# Reading a nanobody interface, edit by edit

The starting design is a 119-residue nanobody that rests its CDR loops against a BppU N-terminal domain-containing protein from Streptosporangiaceae.

Target sequence: MAQLLKLRLIEGNDDTVELAITRNGAAVPLADADIELLLKTTEYQTDDDAVLLSRDGGEITVTDADAGLAEATLDGSLITADLTWWRCDVIDAGARHTALYGDLEVTNV

Starting nanobody: QVQLVESGGGLVQPGGSLRLSCAASGSLLSFRTVGWYRQAPGEQRESVASMKLLGITDYADSVKGRFTISRDNAKNTVALQMNSLKPEDTAVYYCHALRVRDGVEYDYWGQGTQVTVSS

Folding the sequences together gives this model.
């Protein structure tokens, strides 16, 4: 079951987002999984229009595979105040599951 | 489907400059790599310049120091600034984007723009 979680970022700042991947309250082992992080202008924006980060792309690093822990590196040029939604998917053996999703609040300070 | 459209090609004298631009119909930030390839008649298509999502660039040895790849996130474009052009740079230049989803690689190509460096 996907977890609803609000994410807060500052426009233009480099940041690292820590991801705790669980399913039904238990950590999801990440040893062989890809992980995608999508940042969107709206909940309804298609994935082709999103900012897409991934483990296979080198933007997401698994920090503790057995504990379901990863972190995403966000260059500040990717973080703009028009982003309002985010989603994190886990892809394992061709099966995609959404693990985290919710409102993204990007503050222009 | 993703569409890539190049512009900025043309005829230029040796030593001159051109700026190529590539506009995309989908977000360039959804791709692992964006960049430029070129192909001269009778030759294999070769990578010229590429940029990863986090801004890491790579250049062919033959163009280092003369060509600069850049990405404009607000305009959703990738550009190639070509300085000190040589006759050997004459080719059709293609915009290229690589997306990887579910372990599958998707390559997207523009139609190409001709660059001719000649007296």
């Amino acid at each position: 079951m996907a977890q609803l979680l609000k994410l807060r970022l500052i426009e233009g700042n480099d940041d690292t987002v820590e991801l705790a991947i669980t399913r039904n309250g238990a950590a999801v082992p990440l040893a062989d999984a890809d992980i995608e992080l999508l940042l969107k202008t709206t909940e309804y924006q298609t994935d082709d229009d999103a900012v897409l980060l991934s483990r296979d792309g080198g933007e997401i690093t698994v920090t503790d595979a057995d504990a379901g822990l990863a972190e995403a590196t966000l260059d500040g040029s990717l973080i703009t105040a028009d982003l309002t939604w985010w989603r994190c998917d886990v892809i394992d053996a061709g099966a995609r599951h959404t693990a985290l999703y919710g409102d993204l609040e990007v503050t222009n300070v | 489907q993703v569409q890539l459209v190049e512009s900025g090609g043309g005829l230029v004298q040796p030593g001159g400059s051109l700026r190529l631009s590539c506009a995309a119909s989908g977000s360039l930030l959804s791709f692992r790599t964006v960049g430029w390839y070129r192909q001269a008649p009778g030759e294999q298509r070769e990578s010229v310049a590429s940029m990863k999502l986090l801004g890491i660039t790579d250049y062919a040895d033959s163009v280092k120091g003369r060509f600069t790849i850049s990405r404009d996130n607000a305009k959703n474009t990738v550009a190639l600034q070509m300085n000190s052009l040589k006759p050997e740079d004459t080719a059709v230049y293609y915009c290229h984007a690589l997306r990887v989803r579910d372990g599958v690689e998707y390559d997207y190509w523009g139609q190409g723009t001709q660059v001719t460096v000649s007296s």

Numbering runs sequentially along each chain, without an antibody scheme. All structures, and all verdicts on whether binding rises, falls or holds, are computed rather than measured.

The site is rich in acidic residues, with a hydrophobic patch among them. The binder's Leu29 (CDR1) and Leu53 (CDR2) lie on that patch, which includes target Val51, Leu53 and Leu78. CDR3 meets charged residues, and the binder's framework Asn73 hydrogen-bonds to the backbone of target Ser77. This design is the first lead.

## Round 1: R101K

The binder's Arg101, in CDR3, forms salt bridges with target Glu36 and Asp47, close to the target's positive Arg87 and Arg96. With lysine, predicted binding is greatly reduced, and no reliable complex emerges. Charge alone seems insufficient here, perhaps because arginine's broad guanidinium group spans the acids more easily.

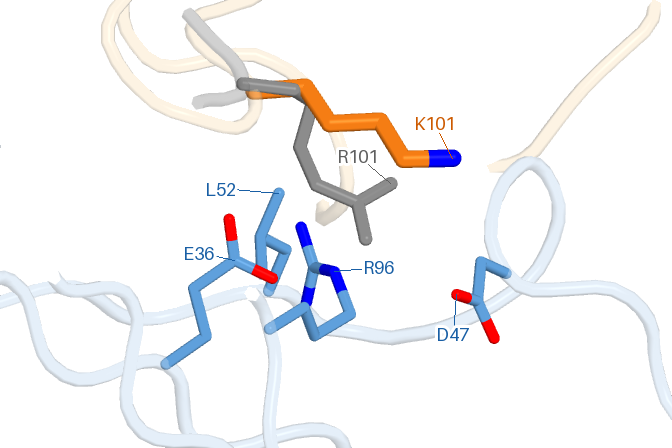
R101K laid onto the earlier pose near target Glu36, Asp47, Leu52 and Arg96, with the old side chain gray, the new one orange and target residues blue. Each close-up shows one of several predicted models, with close polar atoms joined by dashes; the description keeps to bonds found in a majority of the models.

## Round 2: R99I

Arg99, also in CDR3, lies against target Asp48 and forms a salt bridge with it. The isoleucine variant ranks far worse and cannot be placed with confidence. A hydrocarbon side chain offers a carboxylate neither charge nor hydrogen bonds, which likely explains the loss.

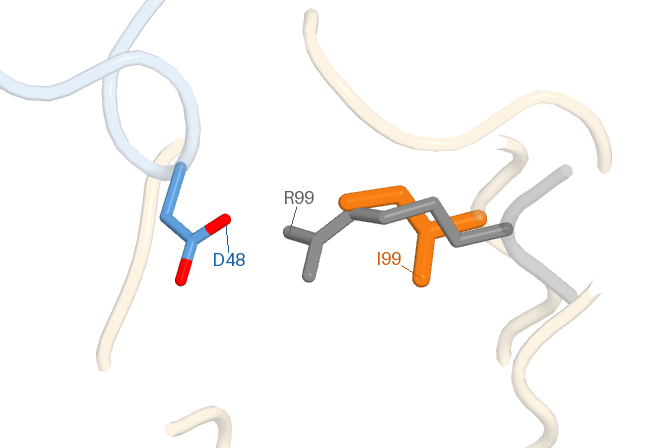
R99I superimposed on the earlier pose beside target Asp48.

## Round 3: R101Y

Tyrosine now replaces the arginine that bridges target Glu36 and Asp47. This design is predicted to bind much worse, again without a dependable binding position. A neutral ring is probably a poor substitute for a cation between acids.

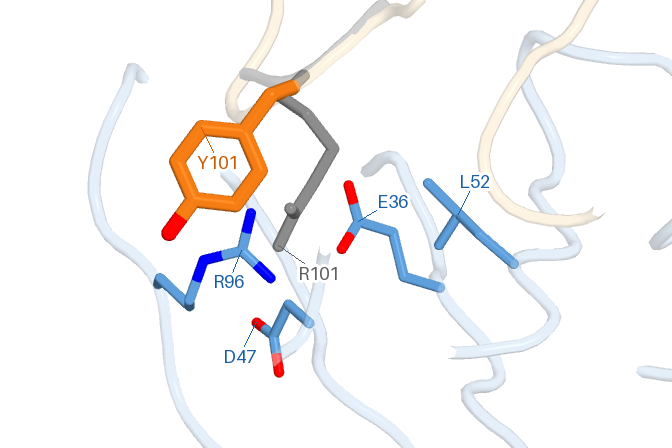
R101Y overlaid on the earlier pose near target Glu36, Asp47, Leu52 and Arg96.

## Round 4: R32H

Arg32 in CDR1 rests on target Asp56 and Gly57 and hydrogen-bonds to the Asp56 backbone. With histidine the modelled interface improves greatly, making this the current lead.

His32 stays against Gly57 and hydrogen-bonds to target Ser54, while the binder's Arg99 and Arg101 lose some packing. A compact polar ring may fit this loop better than a long arginine, which formed no salt bridge here despite the nearby acid.

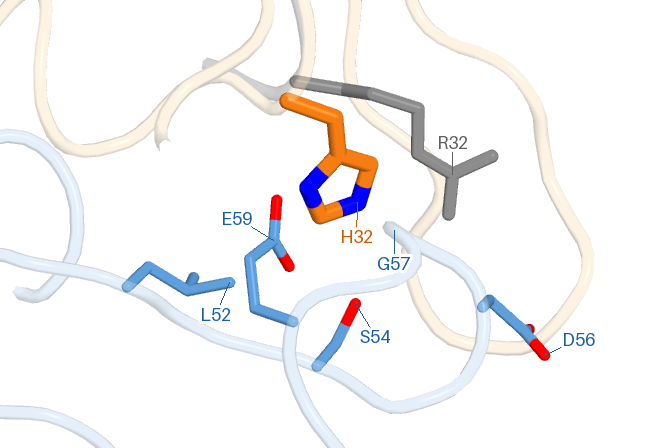
R32H beside target Ser54, Asp56 and Gly57.

## Round 5: R101K

In the current lead, Arg101 pairs with target Glu36 and Asp47 and lies against Asp47 and Leu52. Lysine is expected to reduce affinity sharply.

It preserves the salt bridges but loses the packing on Asp47, and the binder's His32 trades target Ser54 for the Gly57 backbone. These modest shifts do not readily explain so large a drop.

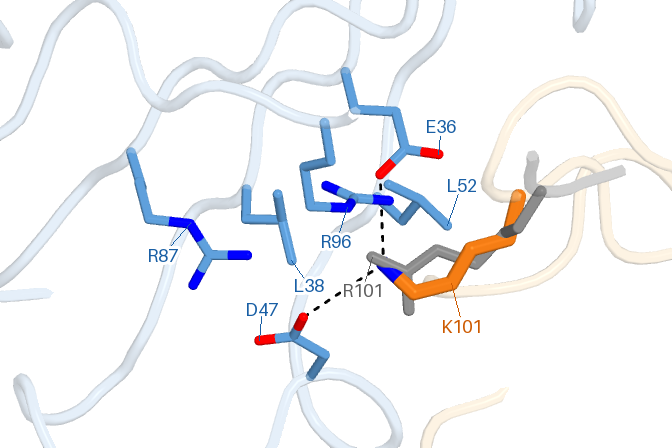
R101K among target Glu36, Asp47, Leu52, Arg87 and Arg96.

## Round 6: R99Y

This edit replaces the binder's salt-bridge partner for target Asp48. The variant ranks far worse.

Tyr99 hydrogen-bonds to Asp48 and touches target Leu52, but the ion pair is gone, as is a backbone hydrogen bond between binder Ser27 and Asp48. Together with isoleucine, this suggests that the position needs a positive charge.

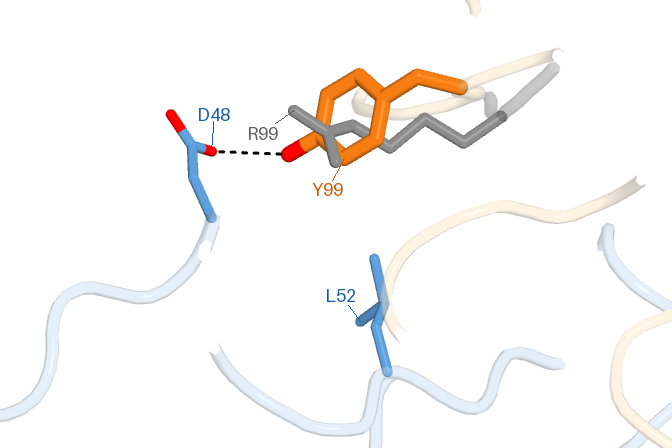
R99Y next to target Asp48 and Leu52.

## Round 7: L29V + D102N

The binder's Leu29 sits on target Val51 and Leu78, with a backbone hydrogen bond to Leu52. Its Asp102, in CDR3, forms a salt bridge with target Arg96. The modelled interface deteriorates markedly.

Val29 keeps the same partners, while Asn102 offers Arg96 only a hydrogen bond. Either the shorter hydrophobe or the missing charge could be responsible, since neither edit is tried alone.

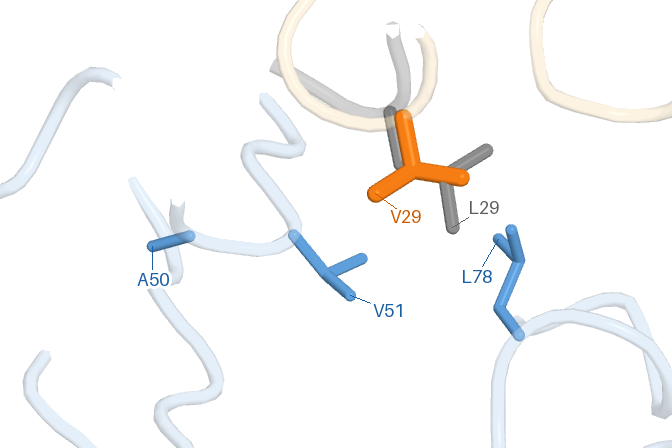
L29V beside target Ala50, Val51 and Leu78.

## Round 8: H32M + R99K

The binder's His32 contacts target Ser54 and Gly57, and its Arg99 pairs with target Asp48. Predicted binding is greatly reduced, and no trustworthy complex results. Methionine lacks histidine's polar nitrogens, and lysine changes the shape of the cation, but their effects cannot be separated.

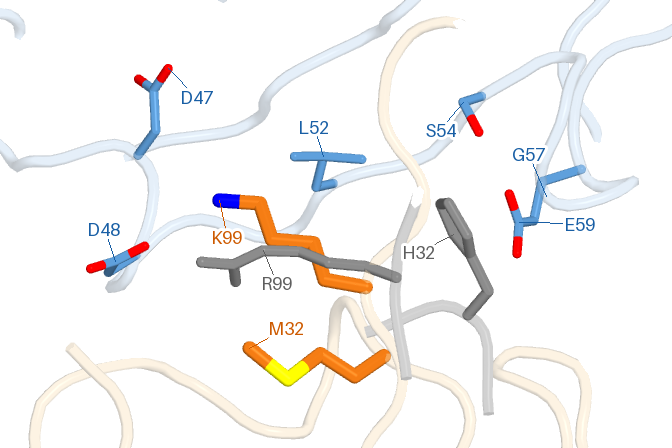
H32M + R99K laid onto the earlier pose near target Asp48, Ser54 and Gly57.

## Round 9: L54F

Leu54 in CDR2 nestles against target Glu59 and Thr73. The phenylalanine variant is predicted to bind worse.

The ring keeps those neighbors and also reaches target Leu53, Asp75 and Leu78. More contact need not mean a better fit: the rigid ring may crowd the site or shield acidic groups from water.

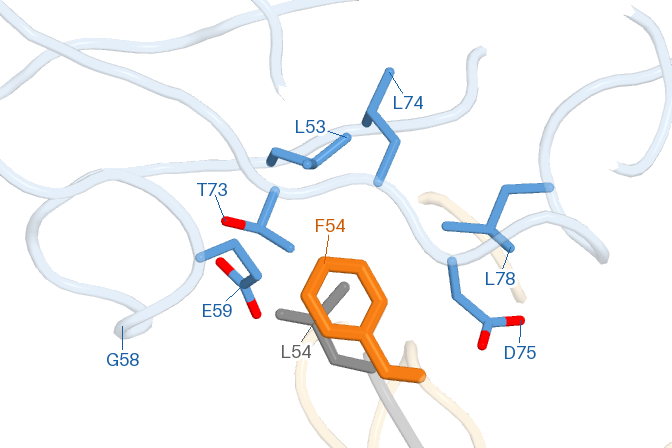
L54F among target Leu53, Glu59, Thr73, Asp75 and Leu78.

## Round 10: F31L

Phe31 in CDR1 has no lasting contact with the target. With leucine, the design ranks worse.

Leu31 also stays clear, while the binder's Asp102 gains a backbone hydrogen bond to target Glu36 but sits near its negative charge. Any effect is presumably indirect, perhaps through loop shape.

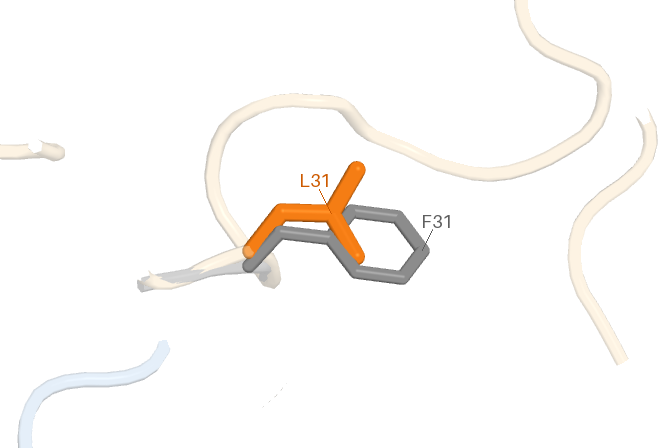
F31L, with no target residue close enough to draw.

## Round 11: F31L + H32R

The same edit to noncontacting Phe31 is combined with replacing His32, the partner of target Ser54 and Gly57. The pair is expected to reduce affinity greatly, and its placement on the target is uncertain. The drop exceeds that of F31L alone, supporting a preference for histidine over arginine at position 32.

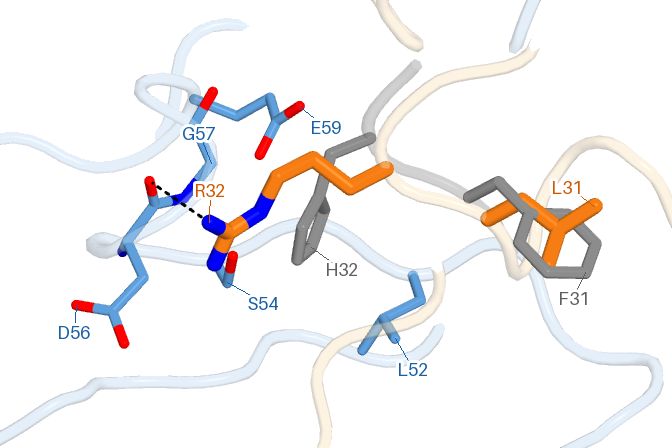
F31L + H32R near target Ser54, Asp56 and Gly57.

## Round 12: R101K + G103R

The binder's Arg101 bridges target Glu36 and Asp47, while Gly103 in CDR3 makes no steady contact. Predicted binding is improved, and both edits enter the current lead.

Lys101 keeps the salt bridges and the packing on Asp47 and Leu52. Arg103 reaches new ground, pairing with target Asp56, hydrogen-bonding to the Asp32 backbone and lying along Ala33, Asp34 and Ile91. Because R101K alone ranks far worse on the same lead in round 5, the gain points to G103R. Arginine likely suits this spot by offering a charged tip to the acid and an aliphatic stem to the nonpolar groups.

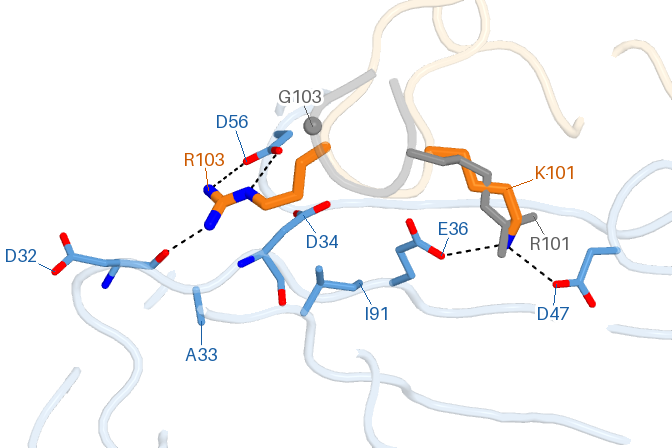
R101K + G103R among target Asp32, Asp34, Glu36, Asp47, Asp56 and Ile91.

## Round 13: F31L

The binder's Phe31, still out of contact, becomes leucine in the updated background. Predicted binding is essentially unchanged, so the current lead keeps phenylalanine.

Leu31 gains no partner, and binder Val100 loses contact with target Gly57. Comparison with round 10 shows that an edit's effect can depend on the surrounding sequence.

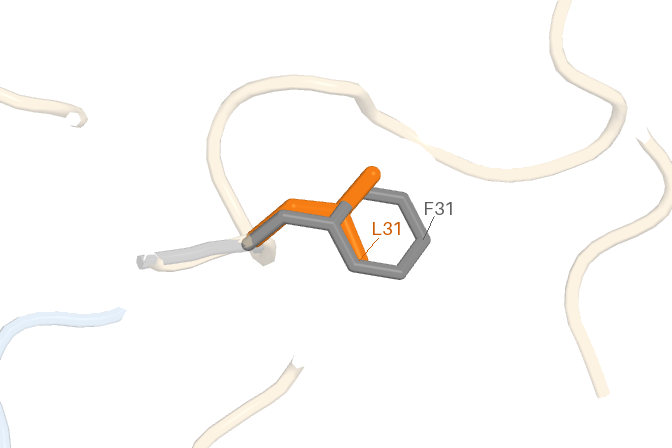
F31L, with no target residue within drawing range.

## Round 14: R103H

The binder's Arg103 pairs with target Asp56 and touches the Asp32–Asp34 stretch and Ile91. With histidine, the modelled interface deteriorates.

His103 hydrogen-bonds to Asp56 and to the backbones of Asp34 and Ile91, but forms no salt bridge. Binder Lys101 also loses its packing on target Asp47. A shorter, mostly neutral side chain probably serves this acidic surface less well.

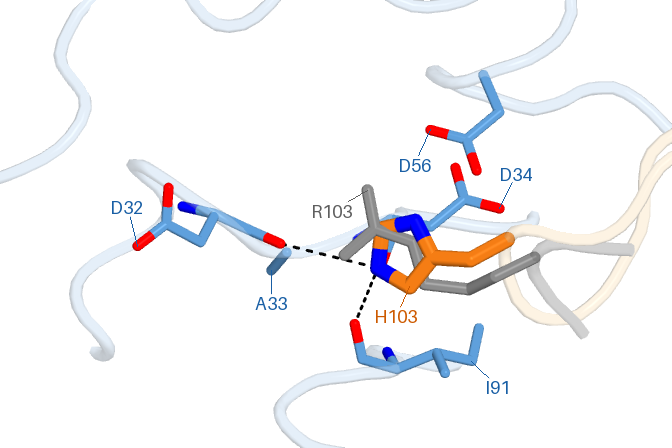
R103H near target Asp32, Ala33, Asp34, Asp56 and Ile91.

## Round 15: Y106T

Tyr106 in CDR3 does not consistently touch the target. Threonine is expected to enhance affinity and joins the current lead.

Thr106 makes no steady contact either, so the contacts leave the gain unexplained. An influence on CDR3 conformation is one possibility.

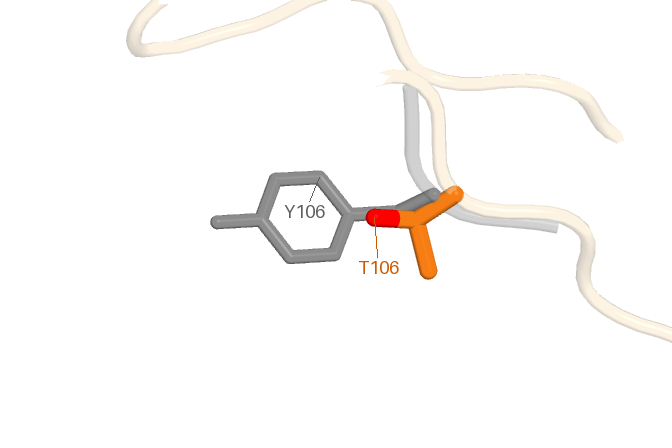
Y106T, with no target residue near enough to show.

## Round 16: L53P

The binder's Leu53 lies against target Leu53, Glu59 and Leu78. The proline variant is predicted to bind far worse.

Pro53 only grazes Glu59, and binder Ser27 loses its backbone bond to target Asp48. Proline probably cannot reach the hydrophobic patch and may also distort CDR2.

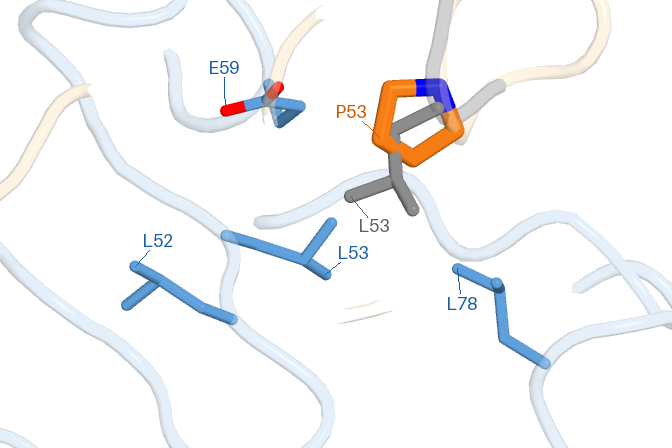
L53P beside target Leu52, Leu53, Glu59 and Leu78.

## The resulting design

The best design, from round 15, carries R32H + R101K + G103R + Y106T. It ranks far better than the start, and its interface is predicted with confidence.

Final nanobody: QVQLVESGGGLVQPGGSLRLSCAASGSLLSFHTVGWYRQAPGEQRESVASMKLLGITDYADSVKGRFTISRDNAKNTVALQMNSLKPEDTAVYYCHALRVKDRVETDYWGQGTQVTVSS

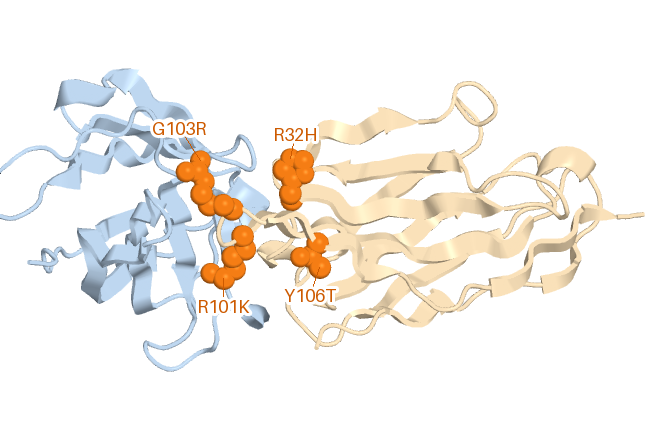
The final complex, with the target pale blue, the binder pale orange and side chains that differ from the start as orange spheres.

## What this target wants

The predictions favor positive CDR3 side chains aimed at particular target acids: Arg99 at Asp48, a cation at position 101 between Glu36 and Asp47, and Arg103 at Asp56. Lysine at 101 is supported only alongside Arg103. The binder's Asp102 supplies the opposite charge for target Arg96, though its contribution is not isolated.

They also favor leucines at binder positions 29 and 53 on the patch around target Leu78, leucine at 54 against target Glu59 and Thr73, and compact, polar His32 beside target Gly57. Away from the contacts, threonine is preferred to tyrosine at 106.

On these predictions, avoid neutral replacements for the CDR3 cations, arginine at 32, proline at 53 and phenylalanine at 54.